Researcher: The target is a bacterial HicA family toxin from a type II toxin-antitoxin system.

Target sequence: MKREKLLAKARNNPKGLRFADLCKLAEDYGFRFRRQEGSHRIFRRDGVPRRLNFQPGRNGMAKEYQVHQLLELIDEYGEEG

Starting minibinder: MLNGLSREEERKVLEETLKIIKKRMEESDFSEEKKDVMLSFMEGAVEAFEHGDNYIGYLDFLLNQ

Modeller: All structures and binding outcomes here are computational predictions, and none has been measured.

Researcher: Binder L39 touches target R51, while S40 touches target I42 and R51 and hydrogen-bonds to N53. Does L39→R/S40→Y strengthen or weaken the complex?

Modeller: It greatly weakens the predicted complex. Y40 hydrogen-bonds to target R34, but R39 sits near target R51, and binder D36 loses its salt bridge to target R44. Charge repulsion and crowding may both contribute.

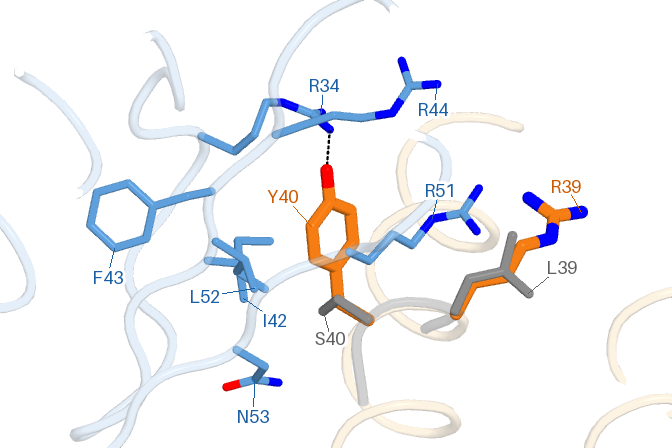
L39→R/S40→Y, with old side chains gray, new ones orange, and target residues including R34, R44 and R51 blue. Throughout, dashed lines are the polar contacts of just the one model drawn; the text counts only contacts that most of the models share.

Researcher: Binder F41 lies against target E37, H40, I42 and N53, and F61 against target E37. Is F41→L/F61→K good or bad news?

Modeller: Bad news: predicted binding suffers badly. No reliable bound arrangement emerges, so contacts cannot explain it, though losing the well-surrounded F41 ring is a plausible cause.

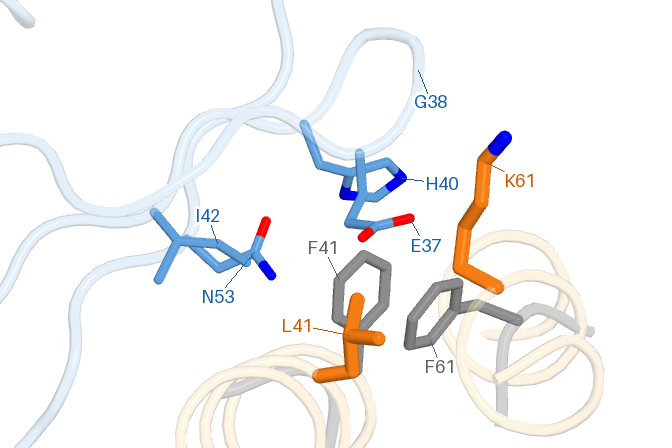
F41→L/F61→K beside target E37, H40, I42 and N53.

Researcher: Binder Y58 touches target H40 and N53, hydrogen-bonding to the N53 backbone and Q66. Is Y58→L harmful or helpful?

Modeller: Neither; it is modelled as roughly neutral, and the template keeps Y58. Leucine retains only the target H40 contact, suggesting those hydrogen bonds are dispensable.

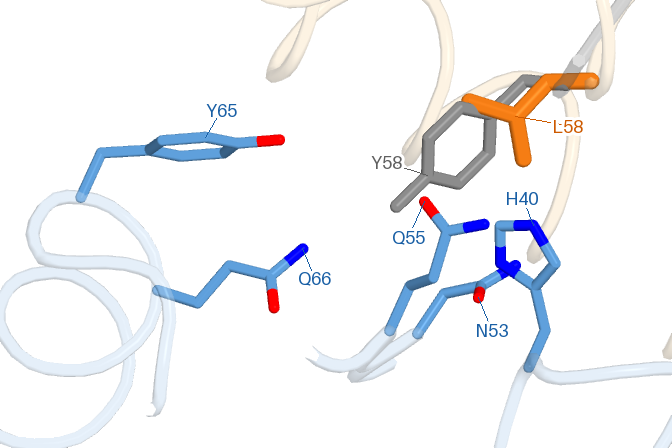
Y58→L beside target H40, N53 and Q66.

Researcher: Binder E47 rests against target Q69. What happens to affinity with E47→L?

Modeller: Predicted affinity rises, and this variant becomes the template. L47 reaches target Y65 as well as Q69. A nonpolar side chain probably suits that aromatic ring better than a carboxylate does.

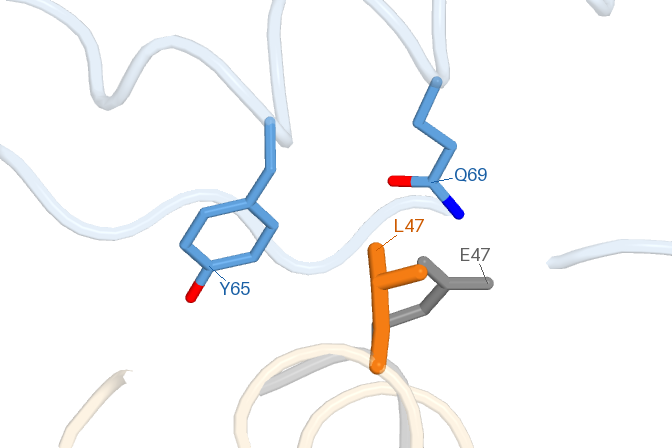
E47→L beside target Y65 and Q69.

Researcher: Next to that leucine, binder A48 only grazes target Y65. Does L47→V/A48→D strengthen or weaken the complex?

Modeller: It sharply weakens predicted binding, leaving no trustworthy placement to inspect. Valine may be too short, or aspartate unwelcome beside the ring, but their effects cannot be separated.

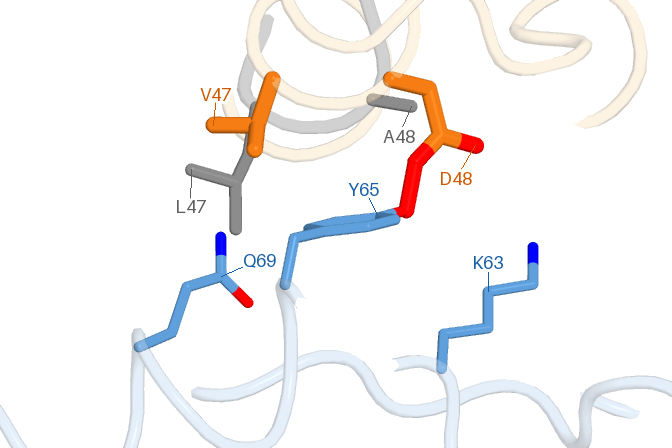
L47→V/A48→D beside target K63, Y65 and Q69.

Researcher: Binder E43 lies along target R51, forming a salt bridge and a hydrogen bond to its backbone. Is E43→Y good or bad news?

Modeller: Bad news: computed binding suffers. Y43 rests on target R50 instead, and binder Y58 loses its hydrogen bonds. Giving up the hold on target R51 is the likelier cost.

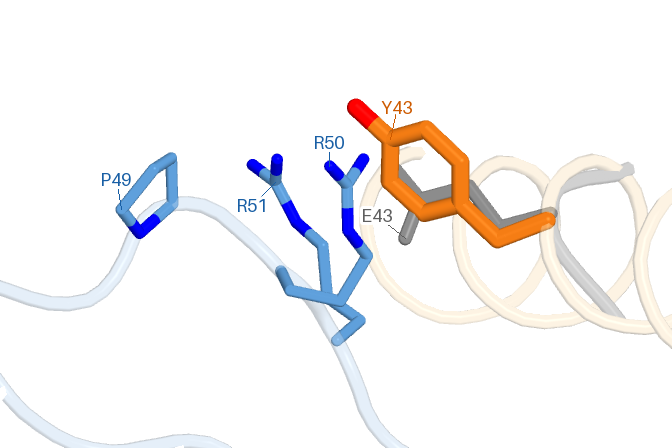
E43→Y beside target P49, R50 and R51.

Researcher: Binder K34 has no steady target contact, and F61 touches target E37. Is K34→D/F61→Y harmful or helpful?

Modeller: Helpful, by prediction, so both join L47 in the template. D34 forms a salt bridge with target R35, which binder E33 now also leans against. Y61 still touches target E37, while binder V37 leaves target I42. The new charge pair may explain the gain, though this variant alone cannot show that.

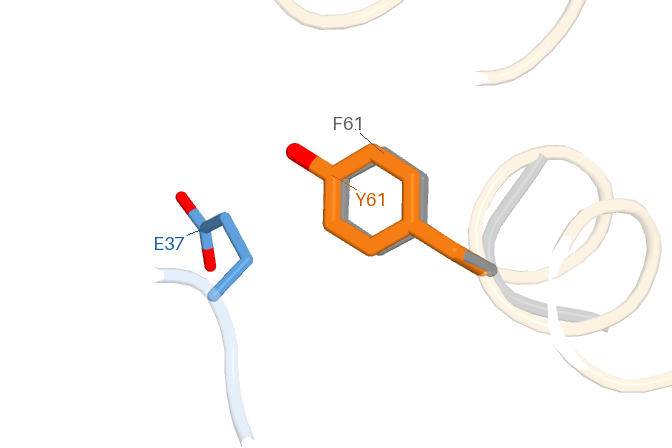
F61→Y beside target E37.

Researcher: Binder E43 pairs with target R51, and binder H51 touches target Y65. What happens to affinity with E43→Q/H51→F?

Modeller: Expected affinity falls. Q43 keeps the backbone hydrogen bond and touches target R50 and R51, while F51 still meets target Y65. The missing salt bridge is a likely cause, but phenylalanine may contribute.

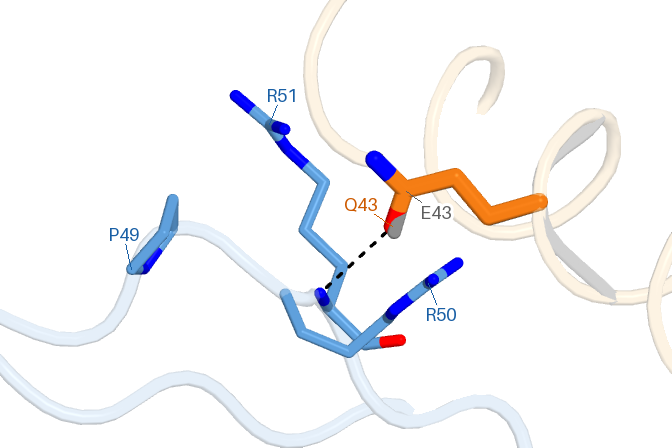
E43→Q beside target P49, R50 and R51.

Researcher: Binder D36 forms salt bridges with target R44 and R51, and L47 touches target Y65 and Q69. Does D36→L/L47→F strengthen or weaken the complex?

Modeller: It weakens the modelled complex severely. F47 keeps the same partners, but L36 merely touches target R51, and binder E33 switches from target R35 to R51. Losing both aspartate bridges probably matters, although the bulk of F47 could too.

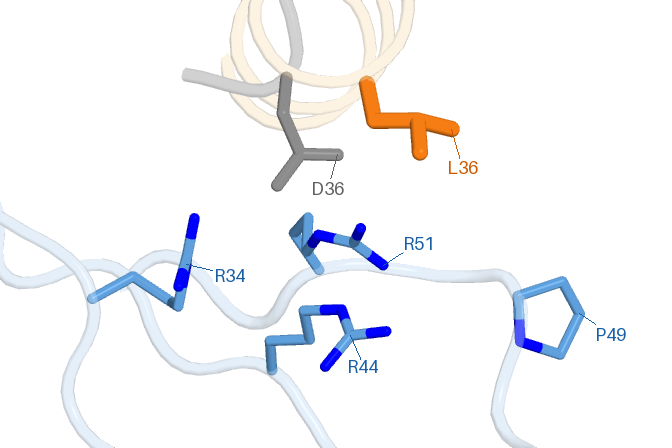
D36→L beside target R44 and R51.

Researcher: Binder A48 scarcely reaches target Y65. Is A48→I good or bad news?

Modeller: Bad news: predicted binding drops. I48 settles against target Y65, but binder D53 loses its salt bridge to target K63. Added bulk seems to gain one contact at a neighbour's expense.

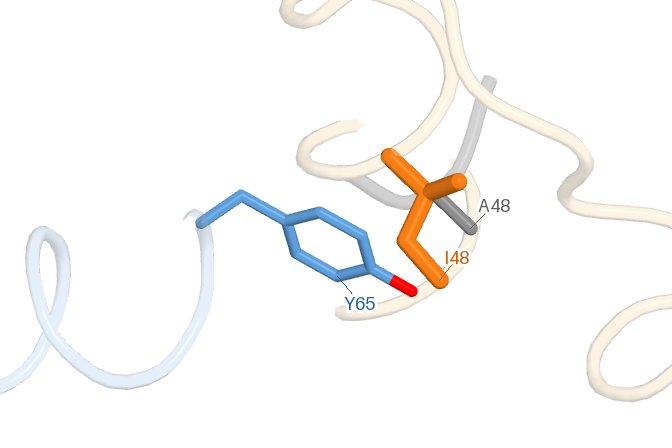
A48→I beside target Y65.

Researcher: Binder D36 bridges target R44 and R51, and Y61 touches target E37. Is D36→E/Y61→F harmful or helpful?

Modeller: Neither; the prediction is about level, and the template stays. E36 keeps both bridges, and F61 still meets target E37. The tyrosine hydroxyl appears to add little, unless the changes offset each other.

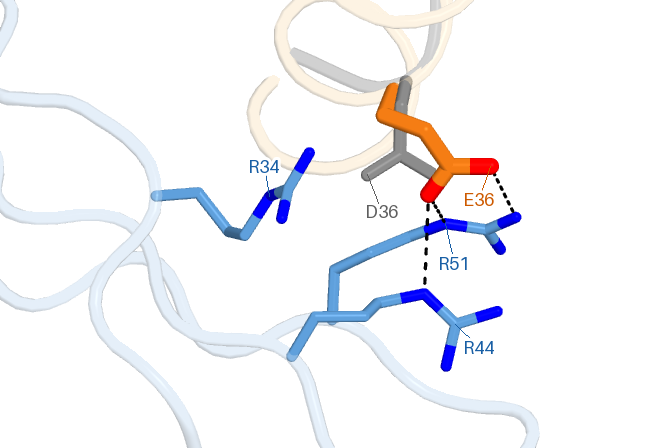
D36→E beside target R34, R44 and R51.

Researcher: Binder E43 holds target R51, while Y58 contacts target H40, N53 and Q66. What happens to affinity with E43→W/Y58→S?

Modeller: Computed affinity falls. W43 lies against target R50, S58 hardly reaches target H40, and binder S40 and F41 each lose some packing. Either the lost charge or the lost ring could be responsible.

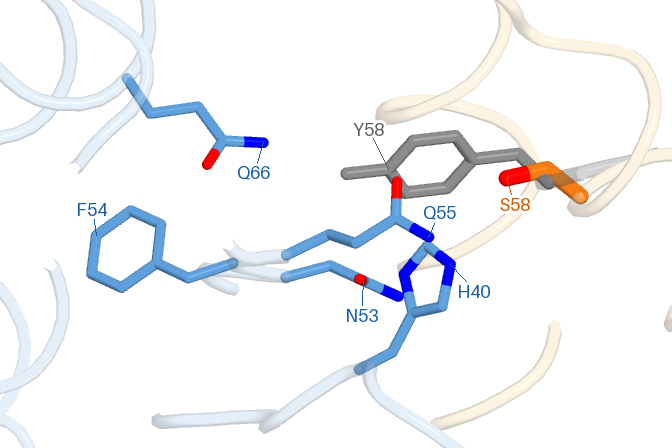
Y58→S beside target H40, N53 and Q66.

Researcher: Does D36→E alone, at the binder's link to target R44 and R51, strengthen or weaken the complex?

Modeller: It does neither in the predictions, so D36 stays. Both salt bridges persist, suggesting charge matters more than length here. This also implies that Y61→F is neutral, pointing to K34→D as the source of the earlier gain.

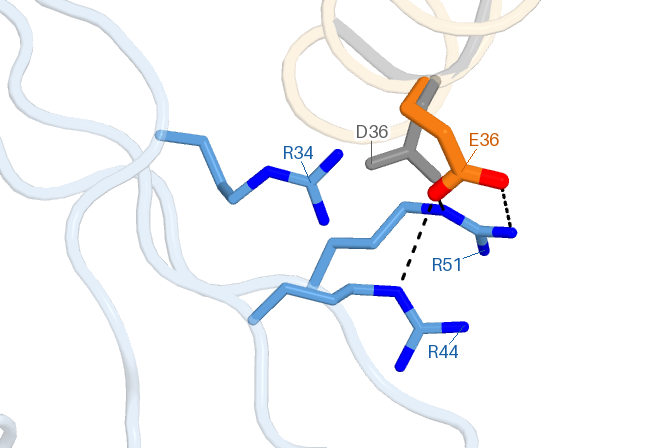
D36→E beside target R34, R44 and R51.

Researcher: At that same binder aspartate, facing target R44 and R51, is D36→R good or bad news?

Modeller: Bad news: modelled binding suffers. R36 hydrogen-bonds to the target P49 backbone, but loses both bridges and brings positive charge near target R51. Binder E33 again abandons target R35 for R51. This site apparently prefers an acid.

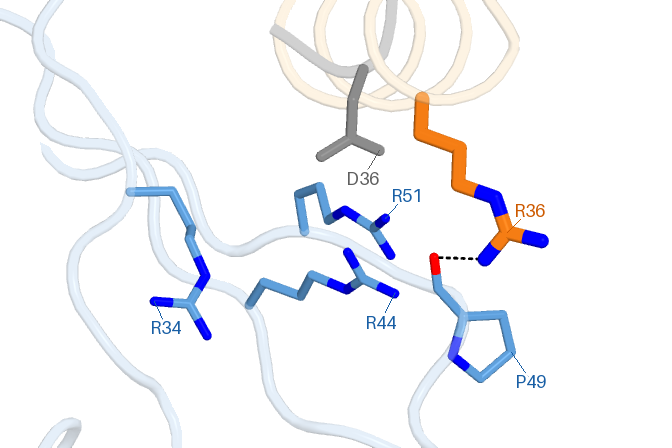
D36→R beside target R44, P49 and R51.

Researcher: Binder E43 grips both side chain and backbone of target R51, and A48 brushes target Y65. Is E43→D/A48→L harmful or helpful?

Modeller: Harmful, as computed. D43 keeps the salt bridge but loses the backbone bond. L48 meets target Y65, while binder L47 leaves target Q69. Shorter reach at 43 and crowding at 48 are both plausible causes.

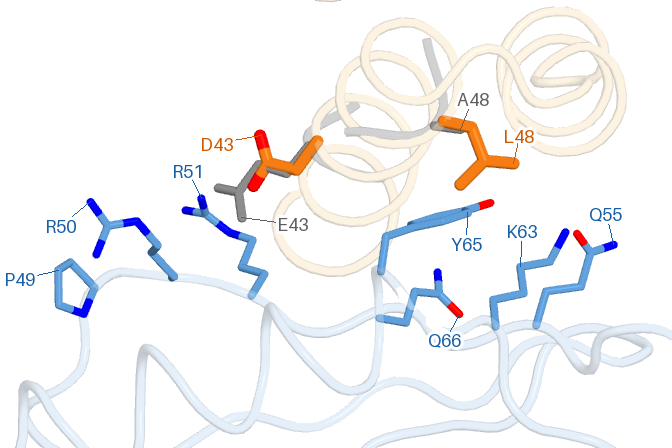
E43→D/A48→L beside target R50, R51, K63 and Y65.

Researcher: Binder H51 sits against target Y65. What happens to affinity with H51→N?

Modeller: Predicted affinity holds steady, and the template is unchanged. N51 also touches target Y65, so this contact seems not to require a ring from the binder.

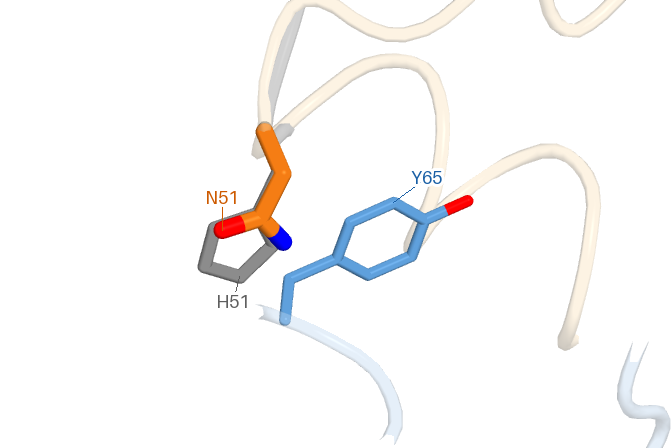
H51→N beside target Y65.

Researcher: Does E43→W alone, replacing the binder glutamate that holds target R51, strengthen or weaken the complex?

Modeller: It weakens the predicted complex, even with Y58 present. W43 shifts to target R50, and binder Y58 loses contact with target N53. Like tyrosine, tryptophan probably cannot make up for glutamate's polar interactions.

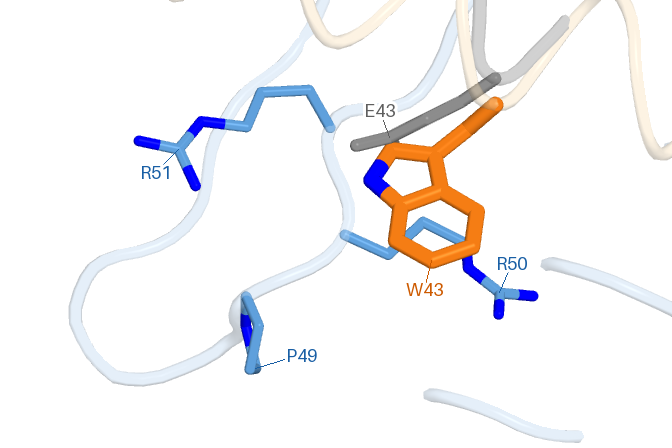
E43→W beside target P49, R50 and R51.

Researcher: Binder L39 touches target R51, and binder H51 touches target Y65. Is L39→I/H51→N good or bad news?

Modeller: Neutral news for predicted binding, so neither is kept. Both retain their partners, although binder E43 packs less against target R51. Isoleucine seems to offer much the same nonpolar surface as leucine.

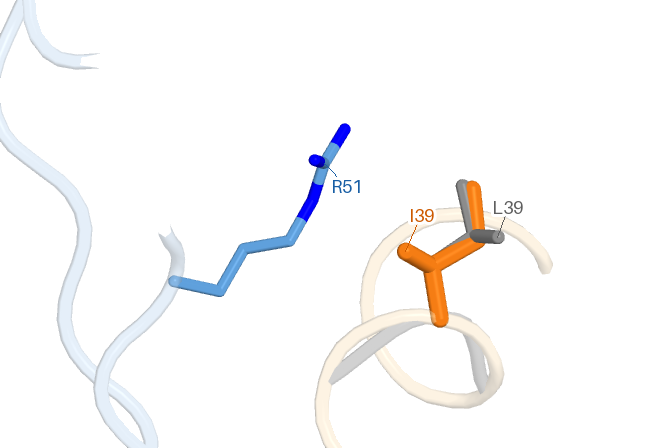
L39→I beside target R51.

Researcher: Which design comes out best overall?

Modeller: The template carrying K34→D/E47→L/F61→Y, which has a confidently modelled interface and is predicted to bind better than the start.

Final sequence: MLNGLSREEERKVLEETLKIIKKRMEESDFSEEDKDVMLSFMEGAVLAFEHGDNYIGYLDYLLNQ

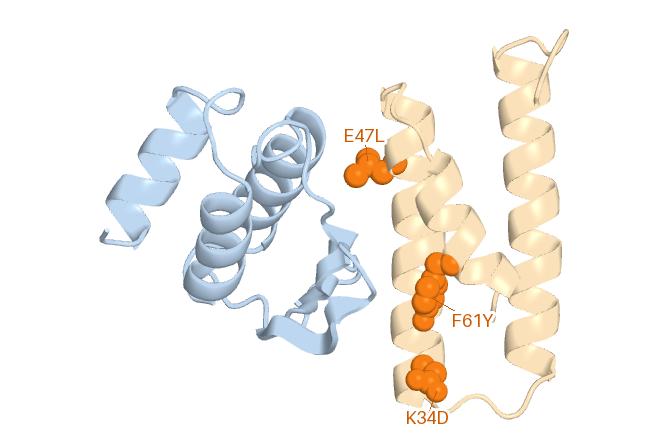
The final complex, with the target pale blue, the binder pale orange, and the K34→D/E47→L/F61→Y side chains as orange spheres.

Researcher: What does this target want from a binder?

Modeller: The predictions favor acids along the binder's second helix, facing the target's arginines: E33 and D34 for target R35, aspartate or glutamate at 36 for target R44 and R51, and glutamate at 43 to reach both the charge and backbone of target R51. They also favor leucine at binder position 47, against target Y65 and Q69, with a small alanine at 48.

Binder S40 and F41 cover target I42 and N53 and look worth keeping, though neither is changed alone. There is more freedom elsewhere in the binder: 39 accepts isoleucine, 51 asparagine, 58 leucine, and 61 phenylalanine or tyrosine. The predictions disfavor positive charge near target R51, aromatics at binder position 43, and extra bulk at 48.